Student: The target is a DUF4242 domain-containing protein from a Chloroflexota bacterium.

Target sequence: MLGDTTPGFSTGLSTLPDSLARRSAHNGRSVSLFIVDRIIPGLTVQQLGIAQHAMVESARRLGGNGARIRYIRSTLIPAQSRCLCLFEADHRNLVRTVNETAQFPFSRIDEALELATPLTVTAT

Starting binder: DKDVEFKFNLKVESDEVTEEEVKEEVKKLVRRLKKVFDKEPKSAEVKSVILTMNLQHALYKLLGKKFNVDVKEKDGVFRVKVTDDENEIEIKLR

Tutor: The structures and binding effects here are model predictions, so experiments might show something different.

Student: I'm deciding whether to order the V49->F + T52->D variant. Is it predicted to bind better or worse than the starting binder?

Tutor: Better. Both mutations sit in the binder's second helix. F49 keeps the valine's contacts with target Q47 and I50 and also reaches Q46. T52 only grazed target Q47, whereas D52 hydrogen-bonds to it. A broader nonpolar surface and a good acceptor for glutamine's amide could each help, so neither gets sole credit. This becomes the running best.

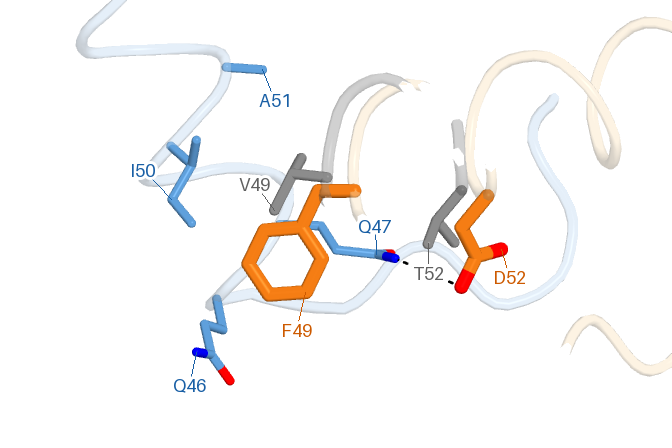
V49->F + T52->D near target Q46, Q47, I50 and A51, with old side chains gray, new ones orange and target residues blue. Throughout, dashed lines are the polar contacts of just the one model drawn; some don't hold up in repeat predictions, and the text doesn't count them.

Student: Does E45->T + Q56->W still hold onto the target as well?

Tutor: No, it is predicted to hold far less well. In the second helix, E45 brushed target Q46 and Q56 rested against target P41. The variant cannot be placed reliably, so its contacts are unknown. Tryptophan may be too bulky beside that loop, but the threonine could also matter.

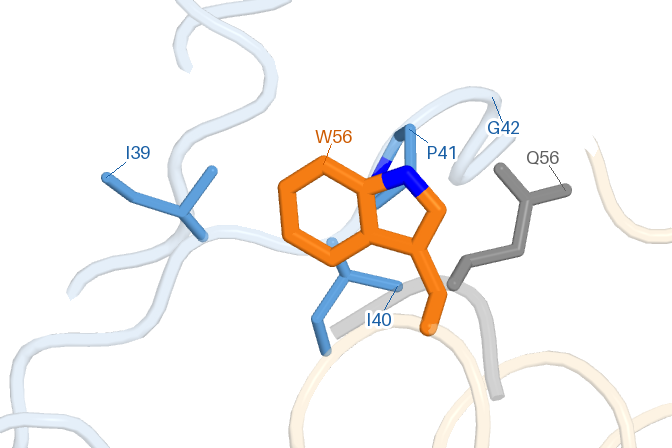
Q56->W beside target I39, I40, P41 and G42.

Student: Does N54->E + Y60->R retain less affinity than the running best?

Tutor: Yes, far less is predicted, again without a trustworthy pose. Binder N54 hydrogen-bonded to the backbone of target Q103 and touched P105, while Y60, further along the helix, covered target I39 and P41. Glutamate cannot donate a hydrogen bond as asparagine does, and arginine puts charge against nonpolar residues. Either might be costly.

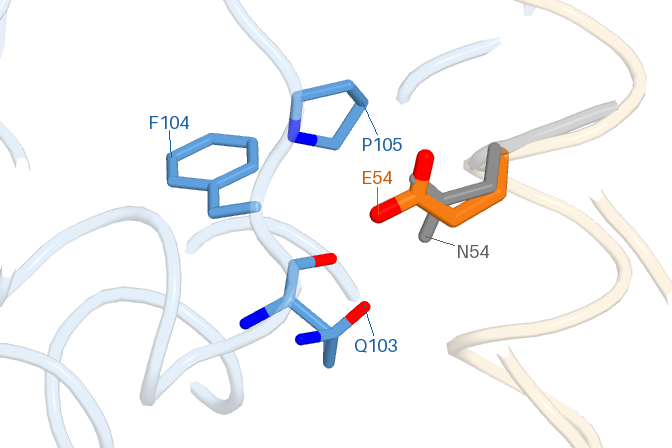
N54->E, laid onto the earlier design's pose, near target Q103, F104 and P105.

Student: Suppose K66->L were introduced. What would happen to binding?

Tutor: It would probably weaken greatly. This binder loop position touches target P41 as either lysine or leucine, so the contacts don't explain the loss. Lysine's charge or flexibility may matter to the loop.

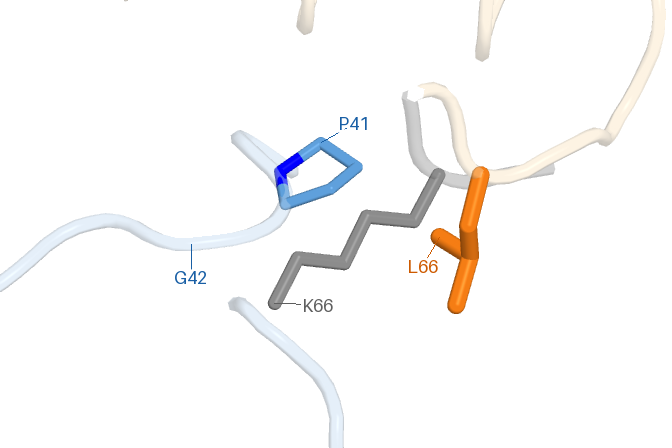
K66->L next to target P41 and G42.

Student: Would N54->H bind better or worse than the running best?

Tutor: Neither, the prediction is about the same. Histidine keeps the bond to target Q103's backbone and the P105 contact, and adds another hydrogen bond and packing with Q103. Binder M53 gains target P105 and binder H57 bonds to target S107, while binder L33 loses Q103. Extra contacts need not mean a better design, and N54 stays for now.

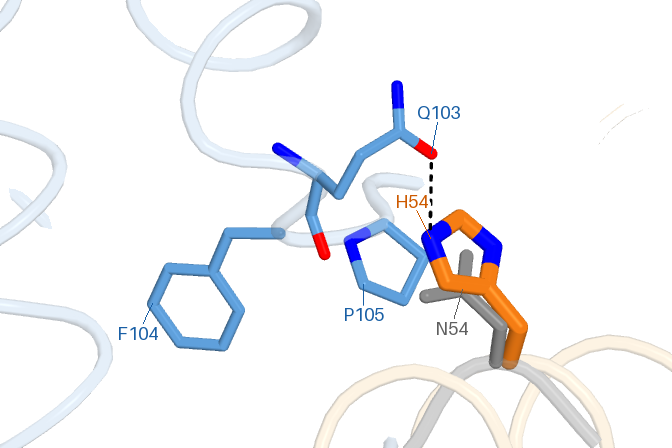
N54->H beside target Q103, F104 and P105.

Student: Does V36->N + Q56->L hold on as well as before?

Tutor: No, its predicted hold is much weaker. N36, in the binder's first helix, still meets target Q103, while L56 trades target P41 for I40. The binder shifts, and its R32 and L33 both lose Q103. A polar residue at 36 or a purely nonpolar one at 56 might unsettle the fit, but I can't separate them.

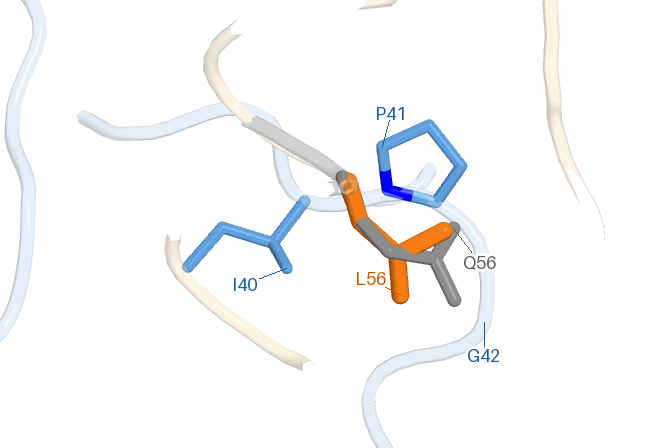
Q56->L near target I40, P41 and G42.

Student: Does H57->Q retain less affinity?

Tutor: Yes, much less, by prediction. In the second helix, H57 lay against target I40, P105 and F106. Glutamine keeps I40 and P105 but loses F106. It can still offer hydrogen bonds, so the missing feature is plausibly histidine's flat ring, which suits proline and aromatic neighbors.

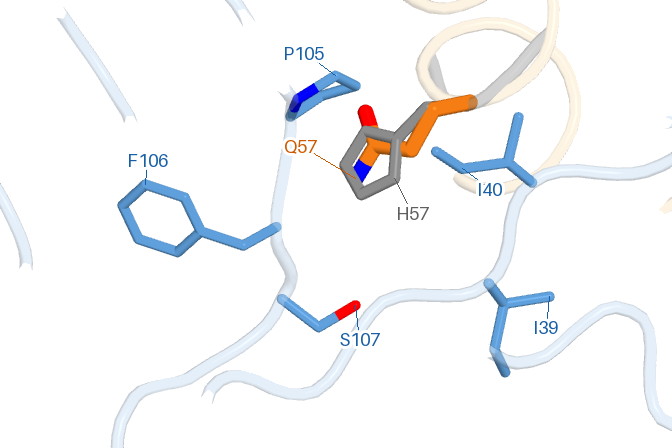
H57->Q among target I39, I40, P105, F106 and S107.

Student: What would happen with Y60->V?

Tutor: Binding would probably weaken. Valine touches target I39 and P41 just as tyrosine did, so the contacts alone give no reason. My inference is that a small side chain covers this nonpolar patch less fully than a ring.

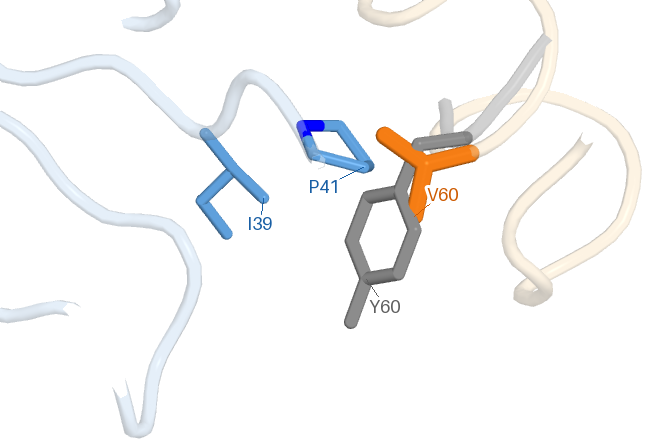
Y60->V against target I39 and P41.

Student: If I ordered K42->L + F49->Y + Q56->L, should I expect better or worse binding?

Tutor: Worse, with a large predicted drop. Binder loop residue K42 skimmed target T101, and leucine there finds no stable partner. Y49 keeps target Q47 and I50 and now hydrogen-bonds to Q46. L56 leaves target P41 for I40 and G42. Both designs with L56 fare badly, which makes it a suspect, though neither isolates it.

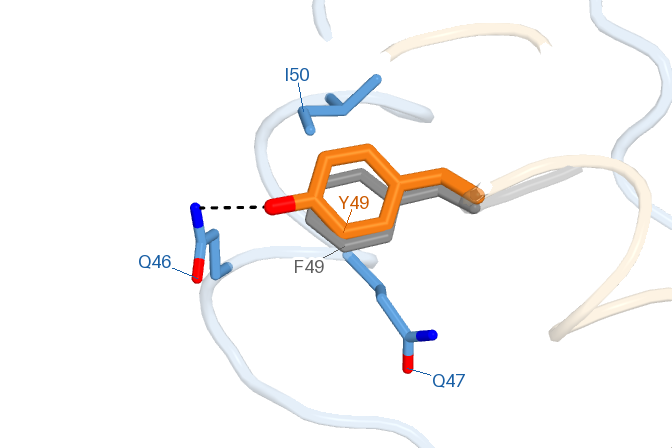
F49->Y near target Q46, Q47 and I50.

Student: Does E45->V + M53->V + N54->H still hold onto the target as well?

Tutor: Yes, and it is predicted to hold better. V45 brushes target I50 instead of Q46. M53 reached target L43, Q47 and F104, whereas the shorter V53 sits against I40 and P105. H54 keeps the backbone bond to target Q103 and adds another bond to that residue. Binder F49 gains target A51 and F104, and binder H57 bonds to target I39's backbone, although H57 loses I40 and binder R32 and L33 lose Q103.

Valine may leave room for the helix to settle differently. Since H54 alone changed little, the gain probably involves a valine or the combination. All three mutations enter the running best.

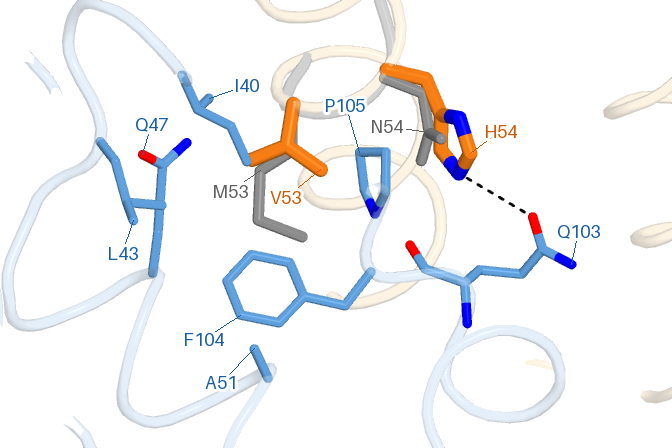
M53->V + N54->H among target I40, L43, Q47, A51, Q103, F104 and P105.

Student: Does Q56->K retain less affinity than that design?

Tutor: No, it is predicted to hold more. By now binder Q56 both touches target P41 and hydrogen-bonds to its backbone. Lysine does the same and also lies against target I40. Its long carbon chain probably supplies packing while its amino tip serves the backbone carbonyl, something leucine cannot do. K56 joins the running best.

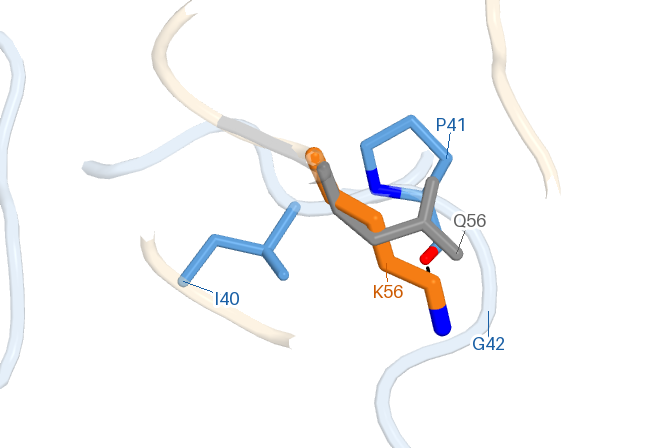
Q56->K beside target I40, P41 and G42.

Student: Suppose the binder had I50->L + V53->Q. What then?

Tutor: Expect much weaker binding. Binder L50 still touches target Q103, but Q53 loses target P105 and keeps only I40. Binder F49 loses target F104, and hydrogen bonds from binder D52 to target Q47 and from H54 to Q103 disappear. A polar amide may suit this nonpolar spot poorly, though leucine's different branching could contribute.

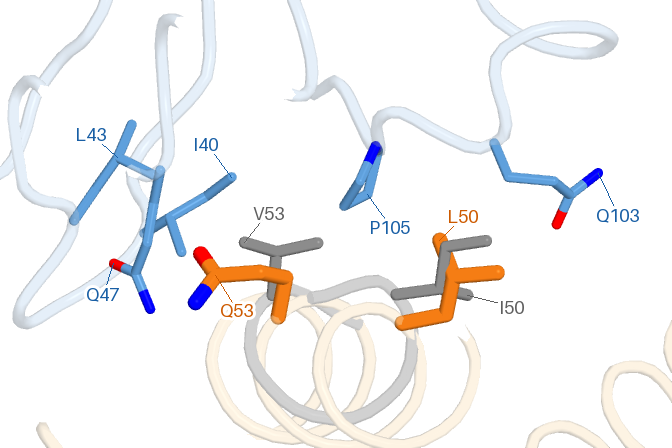
I50->L + V53->Q near target I40, L43, Q47, Q103 and P105.

Student: Is V36->N + K56->R + F67->M predicted to bind better or worse?

Tutor: Worse. Binder N36 still touches target Q103. R56 keeps target I40 and the bond to P41's backbone but no longer nestles against P41. Binder loop position 67 has no lasting target contact with either residue. Arginine's broad tip may fit less neatly, but N36 also appeared in an earlier losing design, so the cause stays open.

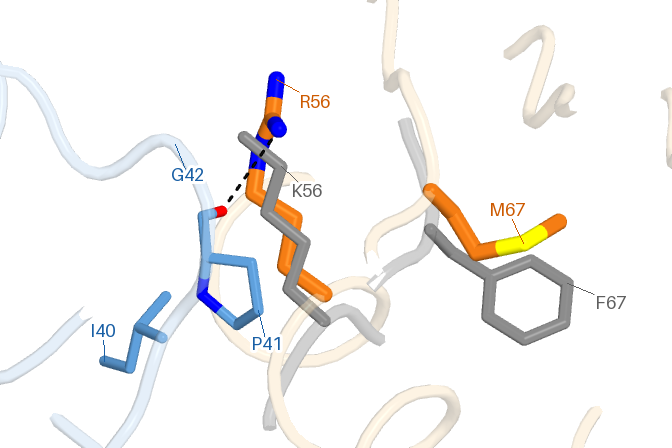
K56->R + F67->M, with target I40, P41 and G42.

Student: Does H54->I hold on as well as the running best?

Tutor: No, the modelled hold is far weaker. Isoleucine still touches target Q103 and P105, but the hydrogen bonds to Q103 vanish, and binder V53 loses P105. Asparagine and histidine both work here and both can donate a hydrogen bond, which suggests that packing alone is not enough.

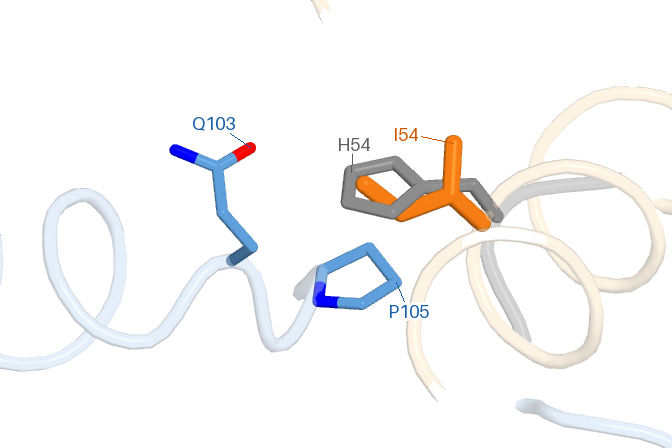
H54->I against target Q103 and P105.

Student: Does L33->I + D52->E retain less affinity?

Tutor: No, predicted affinity is about the same. L33, in the first helix, only grazed target Q103, and isoleucine makes no consistent contact. E52 preserves the hydrogen bond to target Q47, so either acid seems able to reach it. Binder H57 swaps its bond to target I39's backbone for one to S107. The running best stays.

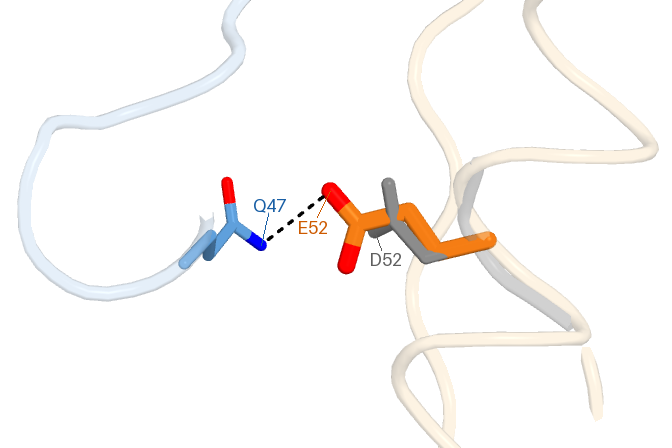
D52->E next to target Q47.

Student: What would H57->N + Y60->R do to binding?

Tutor: It would probably weaken greatly, and no dependable pose emerges. Binder H57 bonded to target I39's backbone and lay against P105 and F106, while Y60 covered I39. Both rings are gone. That fits the earlier losses from replacing each alone, although their shares here are unknown.

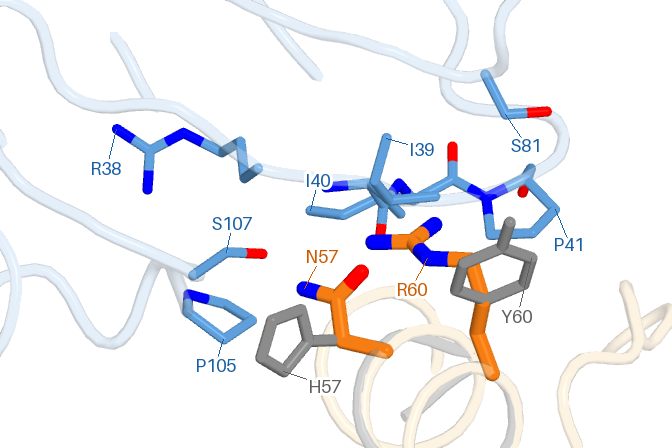
H57->N + Y60->R, laid onto the earlier design's pose, near target I39, I40, P41, P105 and S107.

Student: Would K66->F bind better or worse?

Tutor: Far worse, by prediction. The lysine touched target P41, but phenylalanine has no steady partner. The binder shifts, and its H57 loses target F106 and the bond to I39's backbone. Leucine also fared badly here, so this loop position may need lysine's charge or flexibility more than added hydrophobic surface.

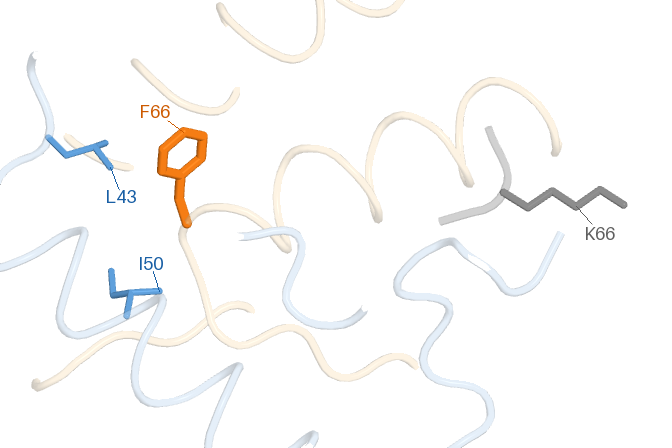
K66->F, with the old binder laid onto the new pose, and target L43 and I50.

Student: Which design is best overall?

Tutor: The one carrying E45->V + V49->F + T52->D + M53->V + N54->H + Q56->K. It is predicted to bind far better than the start, with a confidently modelled interface.

Final binder: DKDVEFKFNLKVESDEVTEEEVKEEVKKLVRRLKKVFDKEPKSAVVKSFILDVHLKHALYKLLGKKFNVDVKEKDGVFRVKVTDDENEIEIKLR

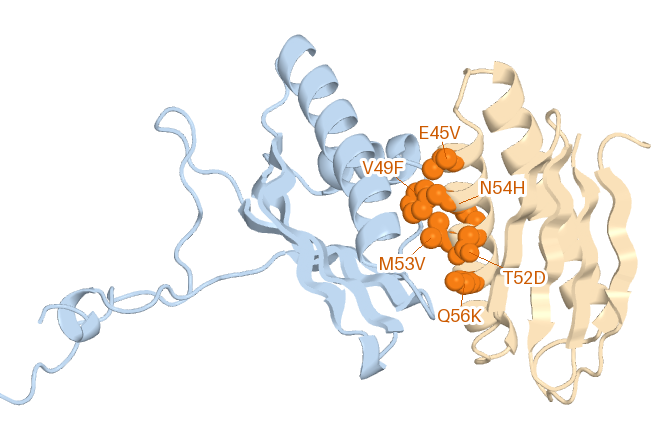
The whole final complex, with the target pale blue, the binder pale orange and side chains that differ from the start as orange spheres.

Student: What does this target want from a binder?

Tutor: The predictions favor a helix laid across the target's I39 to P41 and Q103 to F106 stretches, mixing nonpolar packing with well-placed hydrogen bonds. The clearest preferences, from single mutations, are a hydrogen-bond donor at binder 54 for target Q103, lysine at 56 for I40 and P41, histidine at 57 for I39, P105 and F106, tyrosine at 60 over I39, and lysine at 66 beside P41.

With less certainty, since they come from combined mutations, the predictions favor phenylalanine at binder 49 against target Q47, I50, A51 and F104, an acid at 52 for Q47, and valine at 53 against I40 and P105. Binder V36 and I50 are best kept beside target Q103.

They argue against removing the rings at 57 and 60 or putting a purely nonpolar side chain at 54 or 66, and more tentatively against leucine or tryptophan at 56 and polar residues at 36 or 53.